The starting design is a 113-residue nanobody modelled against a bacterial glutaredoxin family protein. All structures and binding effects here come from computation, and none is an experimental measurement.

Target sequence: MTSILKPKVYMKSTCPFCFKFLLFLSEAGLLEQFEIISADGNDDAEMDKYREFLQEETGQAASFPTVEIAPGEYLADSDVLIDYFAAKHEIDKTSLQTLAYYLQGPFKAQISLFKENRALKEQLGS

Starting nanobody: QVQLVESGGGLVQPGRSLRLSCAASGYTGSLKYAAWYRQAPGKQRELVASIFGSEPPIYADSVKGRFTISRDNGKNTVYLQMNSLKPEDTAVYYCNVNGLNYWGQGTQVTVSS

In silico complex, binder last:
């Protein structure tokens, strides 16, 4: 029997998209199937290390969350990741009530505030 | 910049076949992840089929055994072979590659009974 190799998920601790994917994994009962590698989003040196690593591995700017499902095989984007793993494990995404609560409430509010902040900065910087 | 252009849709009778293509221009890497989604009127966009690295392809239950996803990295193109088409397969079909947040205009597939 081959050794067990868990897919790795690279996360940024301060990222609401990372928490979206983490919450999906937890509520779907998939969390223990992954090795979680969480970089401290408040530590610039640590974040720079993981951004450089992921850019070297993927050839693209780093994004979080990113899953390495097998050596050298990476996929990013929290929505794409949720779609992929929900289909793979036959998870009915509409049954995930805690994820739905987060997405319609705290996540949506945080994204709205981020968009407003960016728009205000563009007005002041133009 | 990466652009995705879907083609191959059309109006066909139930039981017939169509082959969709998605050309990814402006992308120079290999297509590690590729997927087809579809959206019928009044419904949410749903995953139809995907390929991720060396993993077996994944299909929605409603299309298993009828649809086959494939890719040609030399042409940066993703295909969806759709056999035994049914009226419920009627939708606009979109492709996605490497998790990029790009969605083209899609290609309309209409299966009339």

Binder Tyr33 in CDR1 lies on target Leu75 and Val80, while framework Tyr37 and Leu47 meet target Asp83. CDR2 spans the target's strand residues around Glu73 and the helix bearing Tyr84 and Lys88.

Numbering runs sequentially along each chain, without an antibody scheme. Every change is in the binder and is made to the parent sequence, the best design so far.

Problem: Phe52 rests on target Ile69, Glu73, Tyr74, Leu75 and Tyr84. In CDR3, Asn96 grazes target Val80, and Asn98 target Gln60 and Leu75. What follows from p.Phe52Trp, p.Asn96Ser and p.Asn98Tyr?

Solution: The variant scores far below the parent sequence, with no reliable pose. Two larger rings may crowd the interface, though neither is tested alone.

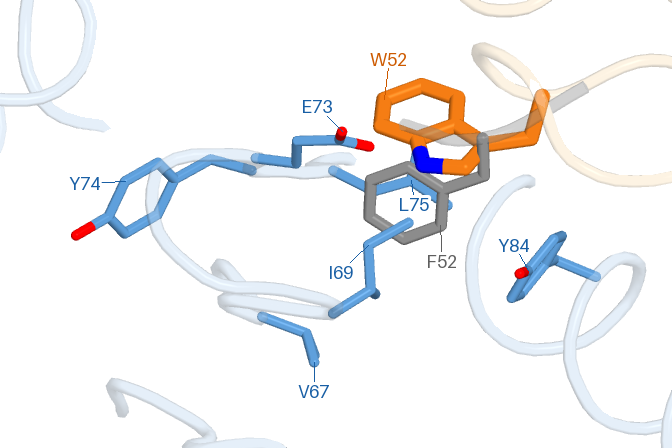
The change p.Phe52Trp near target Ile69, Leu75 and Tyr84, with the old side chain gray, the new one orange and target residues blue. In every panel, a dashed line is a polar contact in that particular model; the text counts only contacts that most of the models share.

Problem: Tyr27 and Asn98 brush target Gln60, and Gly99 skims target Leu75 to Asp77 and Val80. How do p.Tyr27Val, p.Asn98Asp and p.Gly99Asp fare?

Solution: Predicted binding is much weaker, and placement is uncertain. Target Asp77 may repel the added carboxylates.

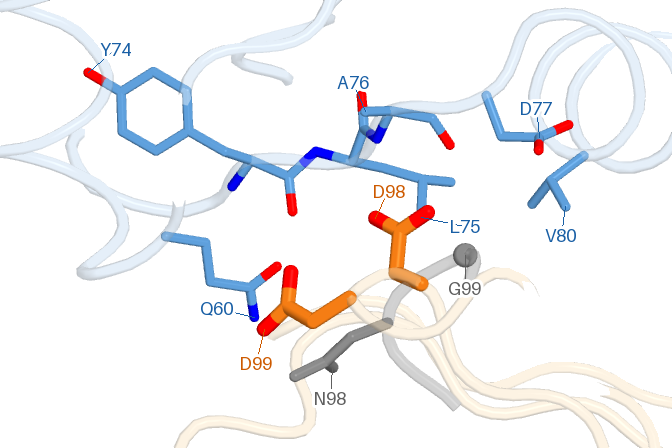
The changes p.Asn98Asp and p.Gly99Asp near target Ala76 and Asp77.

Problem: Ser54 in CDR2 makes a backbone hydrogen bond with target Glu73. What does p.Ser54Gly do?

Solution: It underperforms badly in silico, yielding no dependable pose. Glycine keeps the backbone atoms but may leave the loop too flexible.

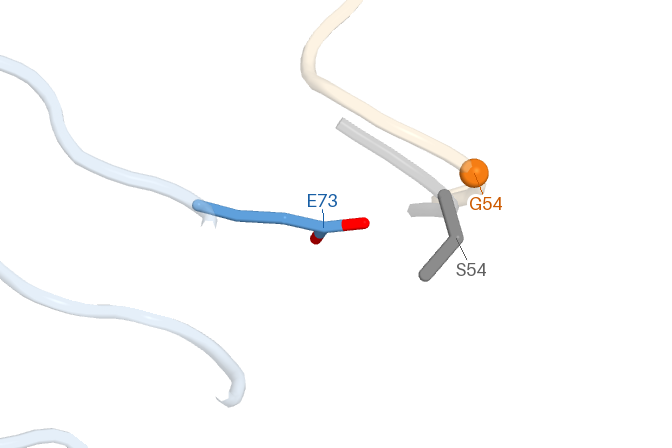
The change p.Ser54Gly near target Glu73.

Problem: Ser50 grazes target Tyr84, Phe52 covers target Ile69 and its neighbours, and Gly99 skims target Ala76. How does p.Ser50Arg with p.Phe52Ile and p.Gly99Asn rank?

Solution: It ranks far lower, without a credible pose. Losing a ring or enlarging either small residue could be responsible.

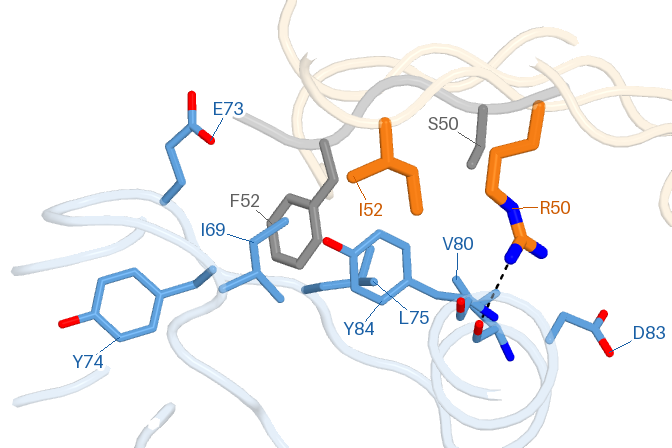
The changes p.Phe52Ile and p.Ser50Arg near target Ile69 and Tyr84.

Problem: Lys32 in CDR1 just reaches target Gly72. What is the effect of p.Lys32His?

Solution: Predicted binding is about unchanged, so the parent sequence stays. Histidine packs against target Glu73 and Tyr74 and hydrogen-bonds to the Tyr74 backbone. However, binder Phe52 loses target Tyr74 and Leu75, so gains and losses may cancel.

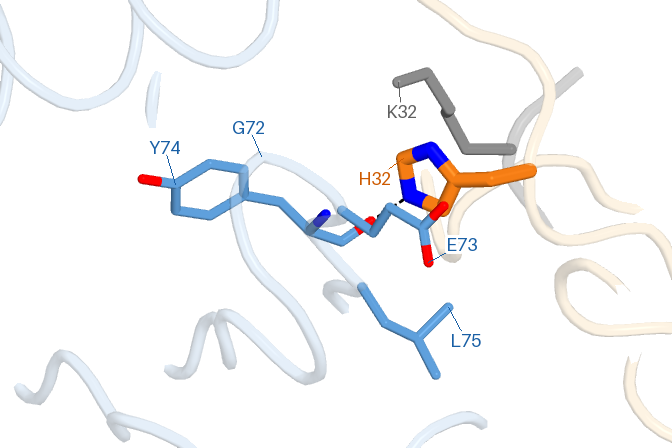
The change p.Lys32His near target Glu73 and Tyr74.

Problem: Ser54 bonds to target Glu73, Ile58 lies against target Tyr84, Ala87 and Lys88, and Asn96 brushes target Val80. What about p.Ser54Thr, p.Ile58Met and p.Asn96Ala?

Solution: The variant is predicted to bind far more weakly and has no settled pose. Flexible methionine may fit the helix poorly, but its effect is not isolated.

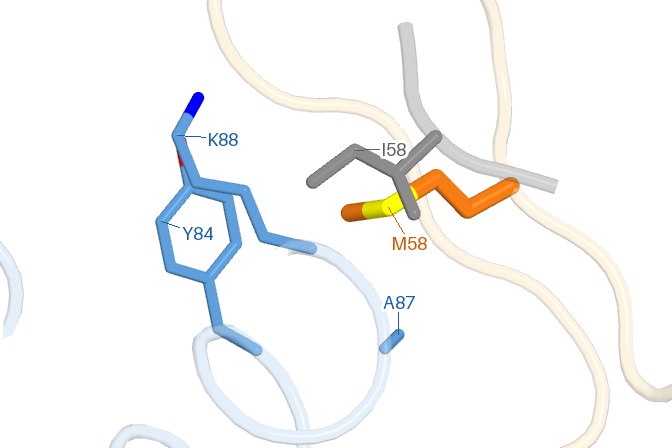
The change p.Ile58Met near target Tyr84, Ala87 and Lys88.

Problem: Ser50 in CDR2 lightly touches target Tyr84. What does p.Ser50Arg do alone?

Solution: It scores far below the parent sequence, with no trustworthy pose. A long, charged side chain probably cannot fit here.

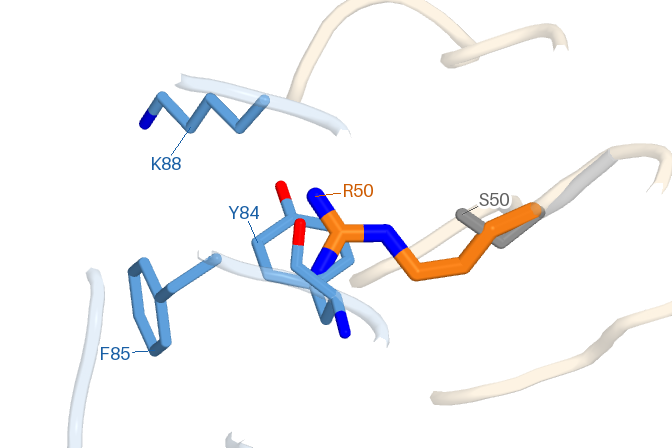
The change p.Ser50Arg near target Tyr84 and Lys88.

Problem: Asn101 in CDR3 has no lasting target contact. How does p.Asn101Pro fare?

Solution: It ranks about level and is not kept. Proline also stays clear of the target, which may explain the tie.

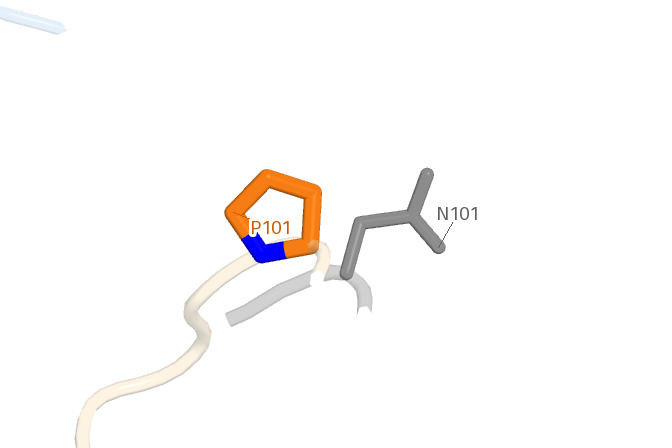
The change p.Asn101Pro, with no target residue close enough to draw.

Problem: Phe52 contacts target Ile69, Glu73 to Leu75 and Tyr84, Ile58 lies along the target helix, and Leu100 grazes target Gln60. What follows from p.Phe52Tyr, p.Ile58Val and p.Leu100Ser?

Solution: The variant outperforms in silico and becomes the parent sequence. The pose shifts. Tyr52 keeps target Ile69 and Tyr84 and hydrogen-bonds to target Glu73, Val58 retains only target Ala87, and Ser100 makes slight contacts. Binder Lys32 gains a salt bridge to target Glu73, while binder Glu55 loses one to target Lys88. Tyrosine's hydroxyl plausibly suits this partly acidic patch, but the changes share the credit.

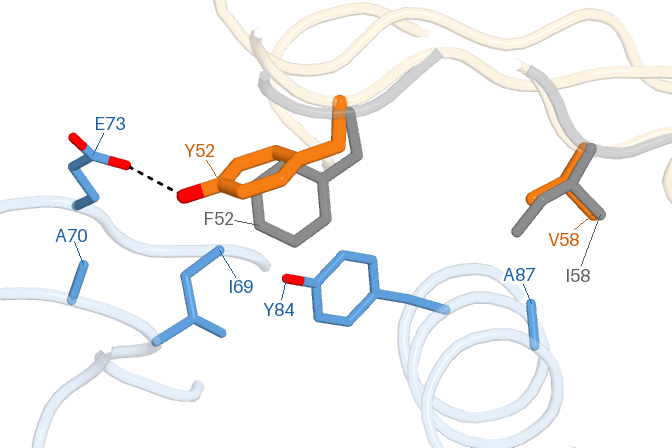
The changes p.Phe52Tyr and p.Ile58Val near target Ile69, Glu73 and Ala87.

Problem: Asn101 now rests on target Ser63. What does p.Asn101Pro do in this setting?

Solution: Predicted binding is stronger, and the change is kept. Proline only brushes target Gln60 and Ala61. The backbone hydrogen bond with target Ala76 passes from binder Gly99 to Asn98, and binder Trp103 leaves target Asp77. Proline may stiffen CDR3 in a shape that suits the shifted pose.

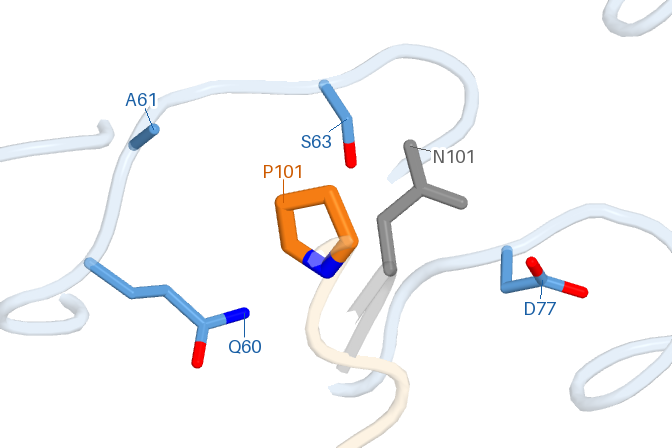
The change p.Asn101Pro near target Gln60, Ala61 and Ser63.

Problem: Gly99 skims target Gln60, Leu75 to Asp77 and Val80. How does p.Gly99Leu rank?

Solution: It ranks far lower, with no reliable placement. The loop probably needs glycine's small size or backbone freedom.

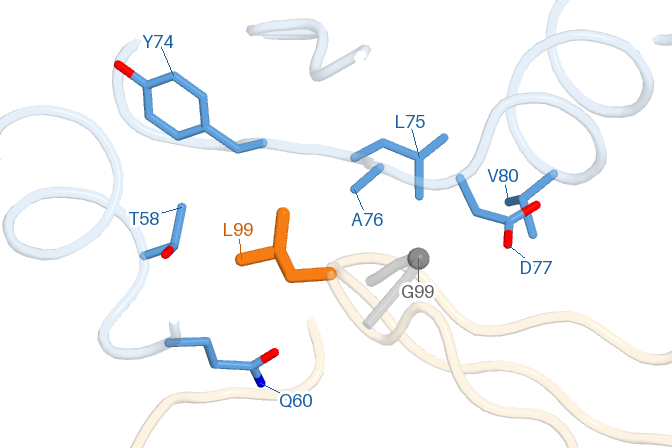
The change p.Gly99Leu near target Leu75, Ala76 and Val80.

Problem: Tyr33 packs against target Leu75, Val80 and Tyr84, while Glu55 grazes target Tyr84 and Lys88. What do p.Tyr33Phe and p.Glu55Arg do?

Solution: The variant is predicted to bind more weakly. The pose moves, putting Phe33 on target Asp83, Tyr84 and Ala87, while Arg55 forms a salt bridge with target Glu90. Binder Lys32 loses target Glu73, and binder Tyr52 loses target Ile69. The new helix contacts apparently do not repay those lost on the strands.

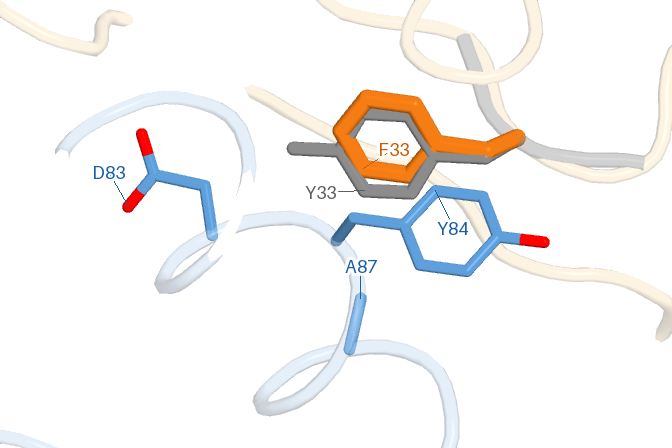
The change p.Tyr33Phe near target Asp83, Tyr84 and Ala87.

Problem: Tyr33 covers target Leu75 and Val80, Gly99 skims the same residues, and Pro101 brushes target Ala61. How do p.Tyr33Ile, p.Gly99Phe and p.Pro101Met fare?

Solution: They underperform heavily in silico, leaving the pose undetermined. Bulk at position 99 may suffice to explain this, as with leucine.

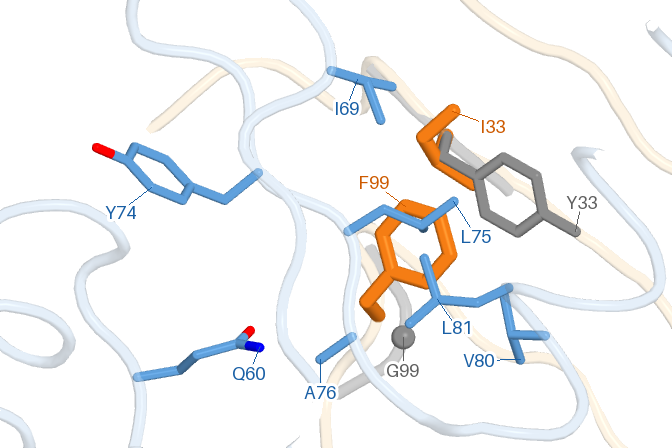
The changes p.Gly99Phe and p.Tyr33Ile near target Leu75 and Val80.

Problem: Gly29 in CDR1 has no stable target contact, and Lys32 forms a salt bridge with target Glu73. What follows from p.Gly29Thr and p.Lys32His?

Solution: The variant scores above the parent sequence and replaces it. Thr29 packs on target Thr58 and hydrogen-bonds to its backbone. His32 lies against target Glu73 and Tyr74, bonding to the Tyr74 backbone, and binder Tyr52 adds packing on target Glu73. Together the changes may anchor CDR1 at two points.

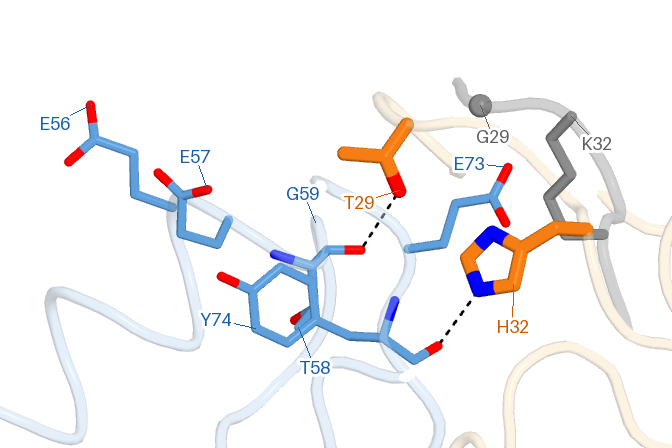
The changes p.Lys32His and p.Gly29Thr near target Thr58, Glu73 and Tyr74.

Problem: Val58 contacts target Ala87, and Gly99 lies close to target Ala76 and Asp77. What about p.Val58Ile with p.Gly99Arg?

Solution: Predicted binding is far weaker, with no convincing pose. Arginine could complement target Asp77 but probably lacks room.

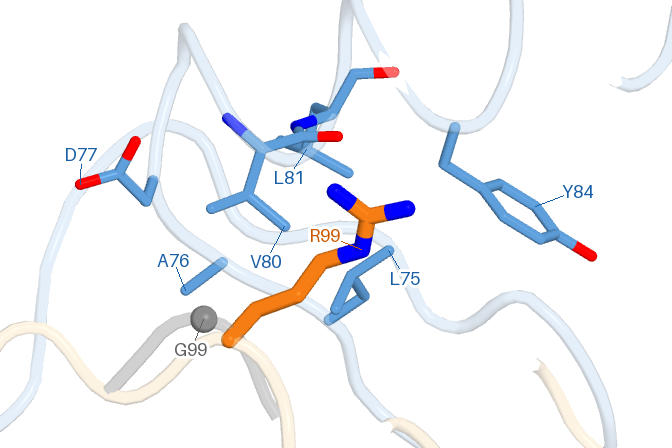
The change p.Gly99Arg near target Ala76, Asp77 and Val80.

Problem: His32 engages target Glu73 and Tyr74, and Val58 meets target Ala87. How do p.His32Lys and p.Val58Leu rank?

Solution: The pair ranks much lower. Lys32 restores the salt bridge but loses target Tyr74, Leu58 still meets target Ala87, and binder Tyr52 stops packing on target Glu73. Histidine's ring and backbone bond may be worth more than the charge pair, though leucine could contribute.

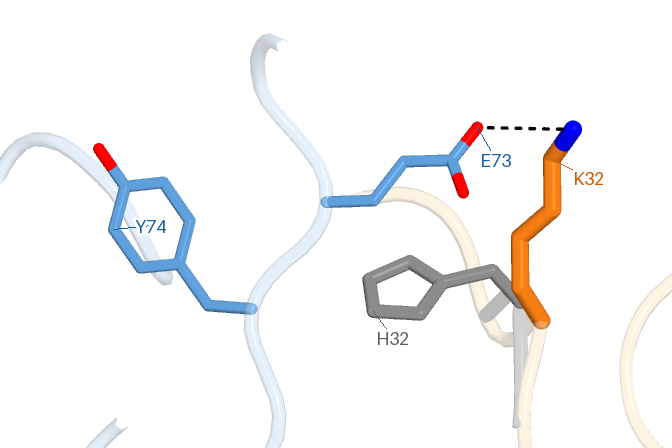
The change p.His32Lys near target Glu73 and Tyr74.

Problem: Thr28 grazes target Gly59, Asn98 bonds backbone to backbone with target Ala76, and Ser100 brushes target Gln60. What do p.Thr28Leu, p.Asn98Trp and p.Ser100Tyr do?

Solution: The variant scores far below the parent sequence and cannot be placed reliably. Three larger side chains may overcrowd these loops.

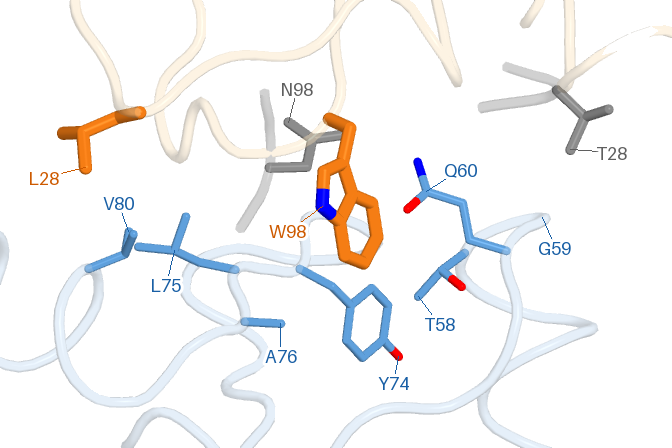
The changes p.Asn98Trp and p.Thr28Leu near target Gly59, Gln60 and Ala76.

Problem: Thr29 holds target Thr58, His32 holds target Glu73 and Tyr74, and Glu55 grazes target Lys88. How do p.Thr29Ser, p.His32Lys and p.Glu55Asp fare?

Solution: They underperform markedly in silico. Ser29 scarcely reaches target Thr58, Lys32 trades target Tyr74 for the Glu73 salt bridge, and Asp55 has no lasting contact. Loosening both CDR1 anchors is a likely cause.

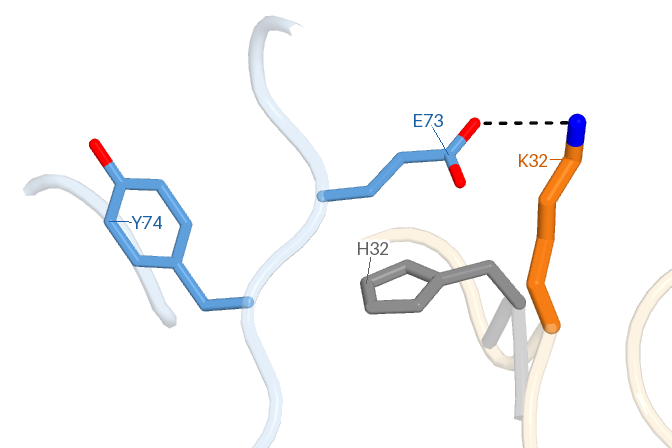
The change p.His32Lys beside target Glu73 and Tyr74.

Problem: Asn98 bonds to the backbone of target Ala76, Gly99 skims that stretch, and Ser100 grazes target Gln60. What follows from p.Asn98Lys, p.Gly99Ser and p.Ser100Thr?

Solution: Predicted binding is much weaker, with no dependable pose. Even serine may be too large at position 99, though the other changes could matter too.

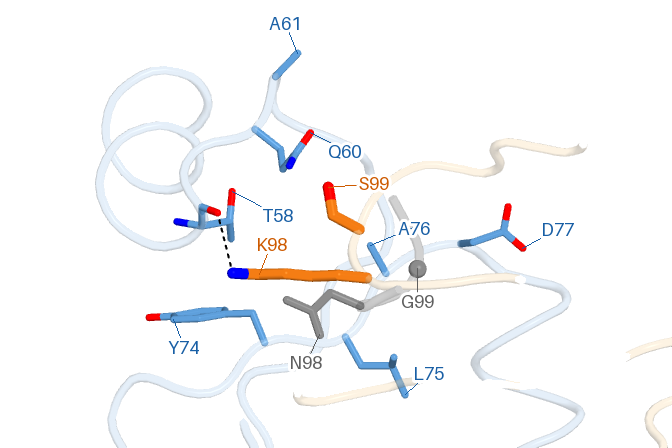
The changes p.Asn98Lys and p.Gly99Ser near target Gln60 and Ala76.

The best design carries p.Gly29Thr, p.Lys32His, p.Phe52Tyr, p.Ile58Val, p.Leu100Ser and p.Asn101Pro. It ranks far higher than the start, and its interface is predicted with confidence.

Final nanobody: QVQLVESGGGLVQPGRSLRLSCAASGYTTSLHYAAWYRQAPGKQRELVASIYGSEPPVYADSVKGRFTISRDNGKNTVYLQMNSLKPEDTAVYYCNVNGSPYWGQGTQVTVSS

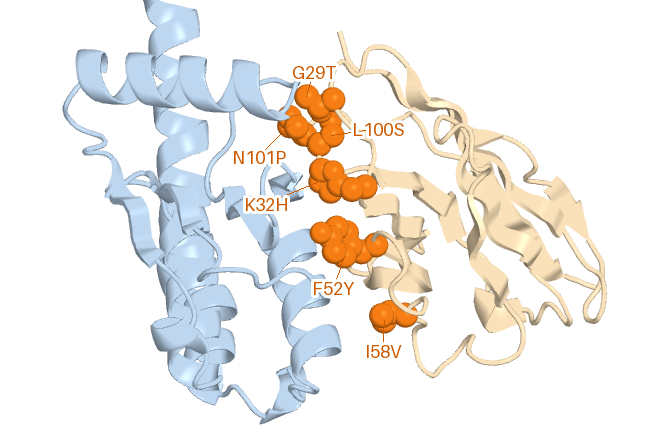
The final complex, with the target pale blue, the binder pale orange and side chains that differ from the start as orange spheres.

Against this target, the predictions favor aromatic packing combined with hydrogen bonds. Binder Tyr33 covers target Leu75, Val80 and Tyr84, while binder Tyr52 bridges target Ile69 and Tyr84 and bonds to Glu73. Framework Tyr37 and Leu47 hold target Asp83, and a compact binder Val58 meets target Ala87. In CDR1, the favored pair is Thr29 and His32, which bond to the backbones of target Thr58 and Tyr74. In CDR3, glycine at 99 and proline at 101 accompany the backbone bond from binder Asn98 to target Ala76.

The predictions disfavor arginine at binder position 50, glycine at 54 and leucine at 99. Every variant that replaces Gly99 or Asn98 ranks far lower, though mostly alongside other changes. A new salt bridge is not favored when it comes at the cost of packing on the target's strands.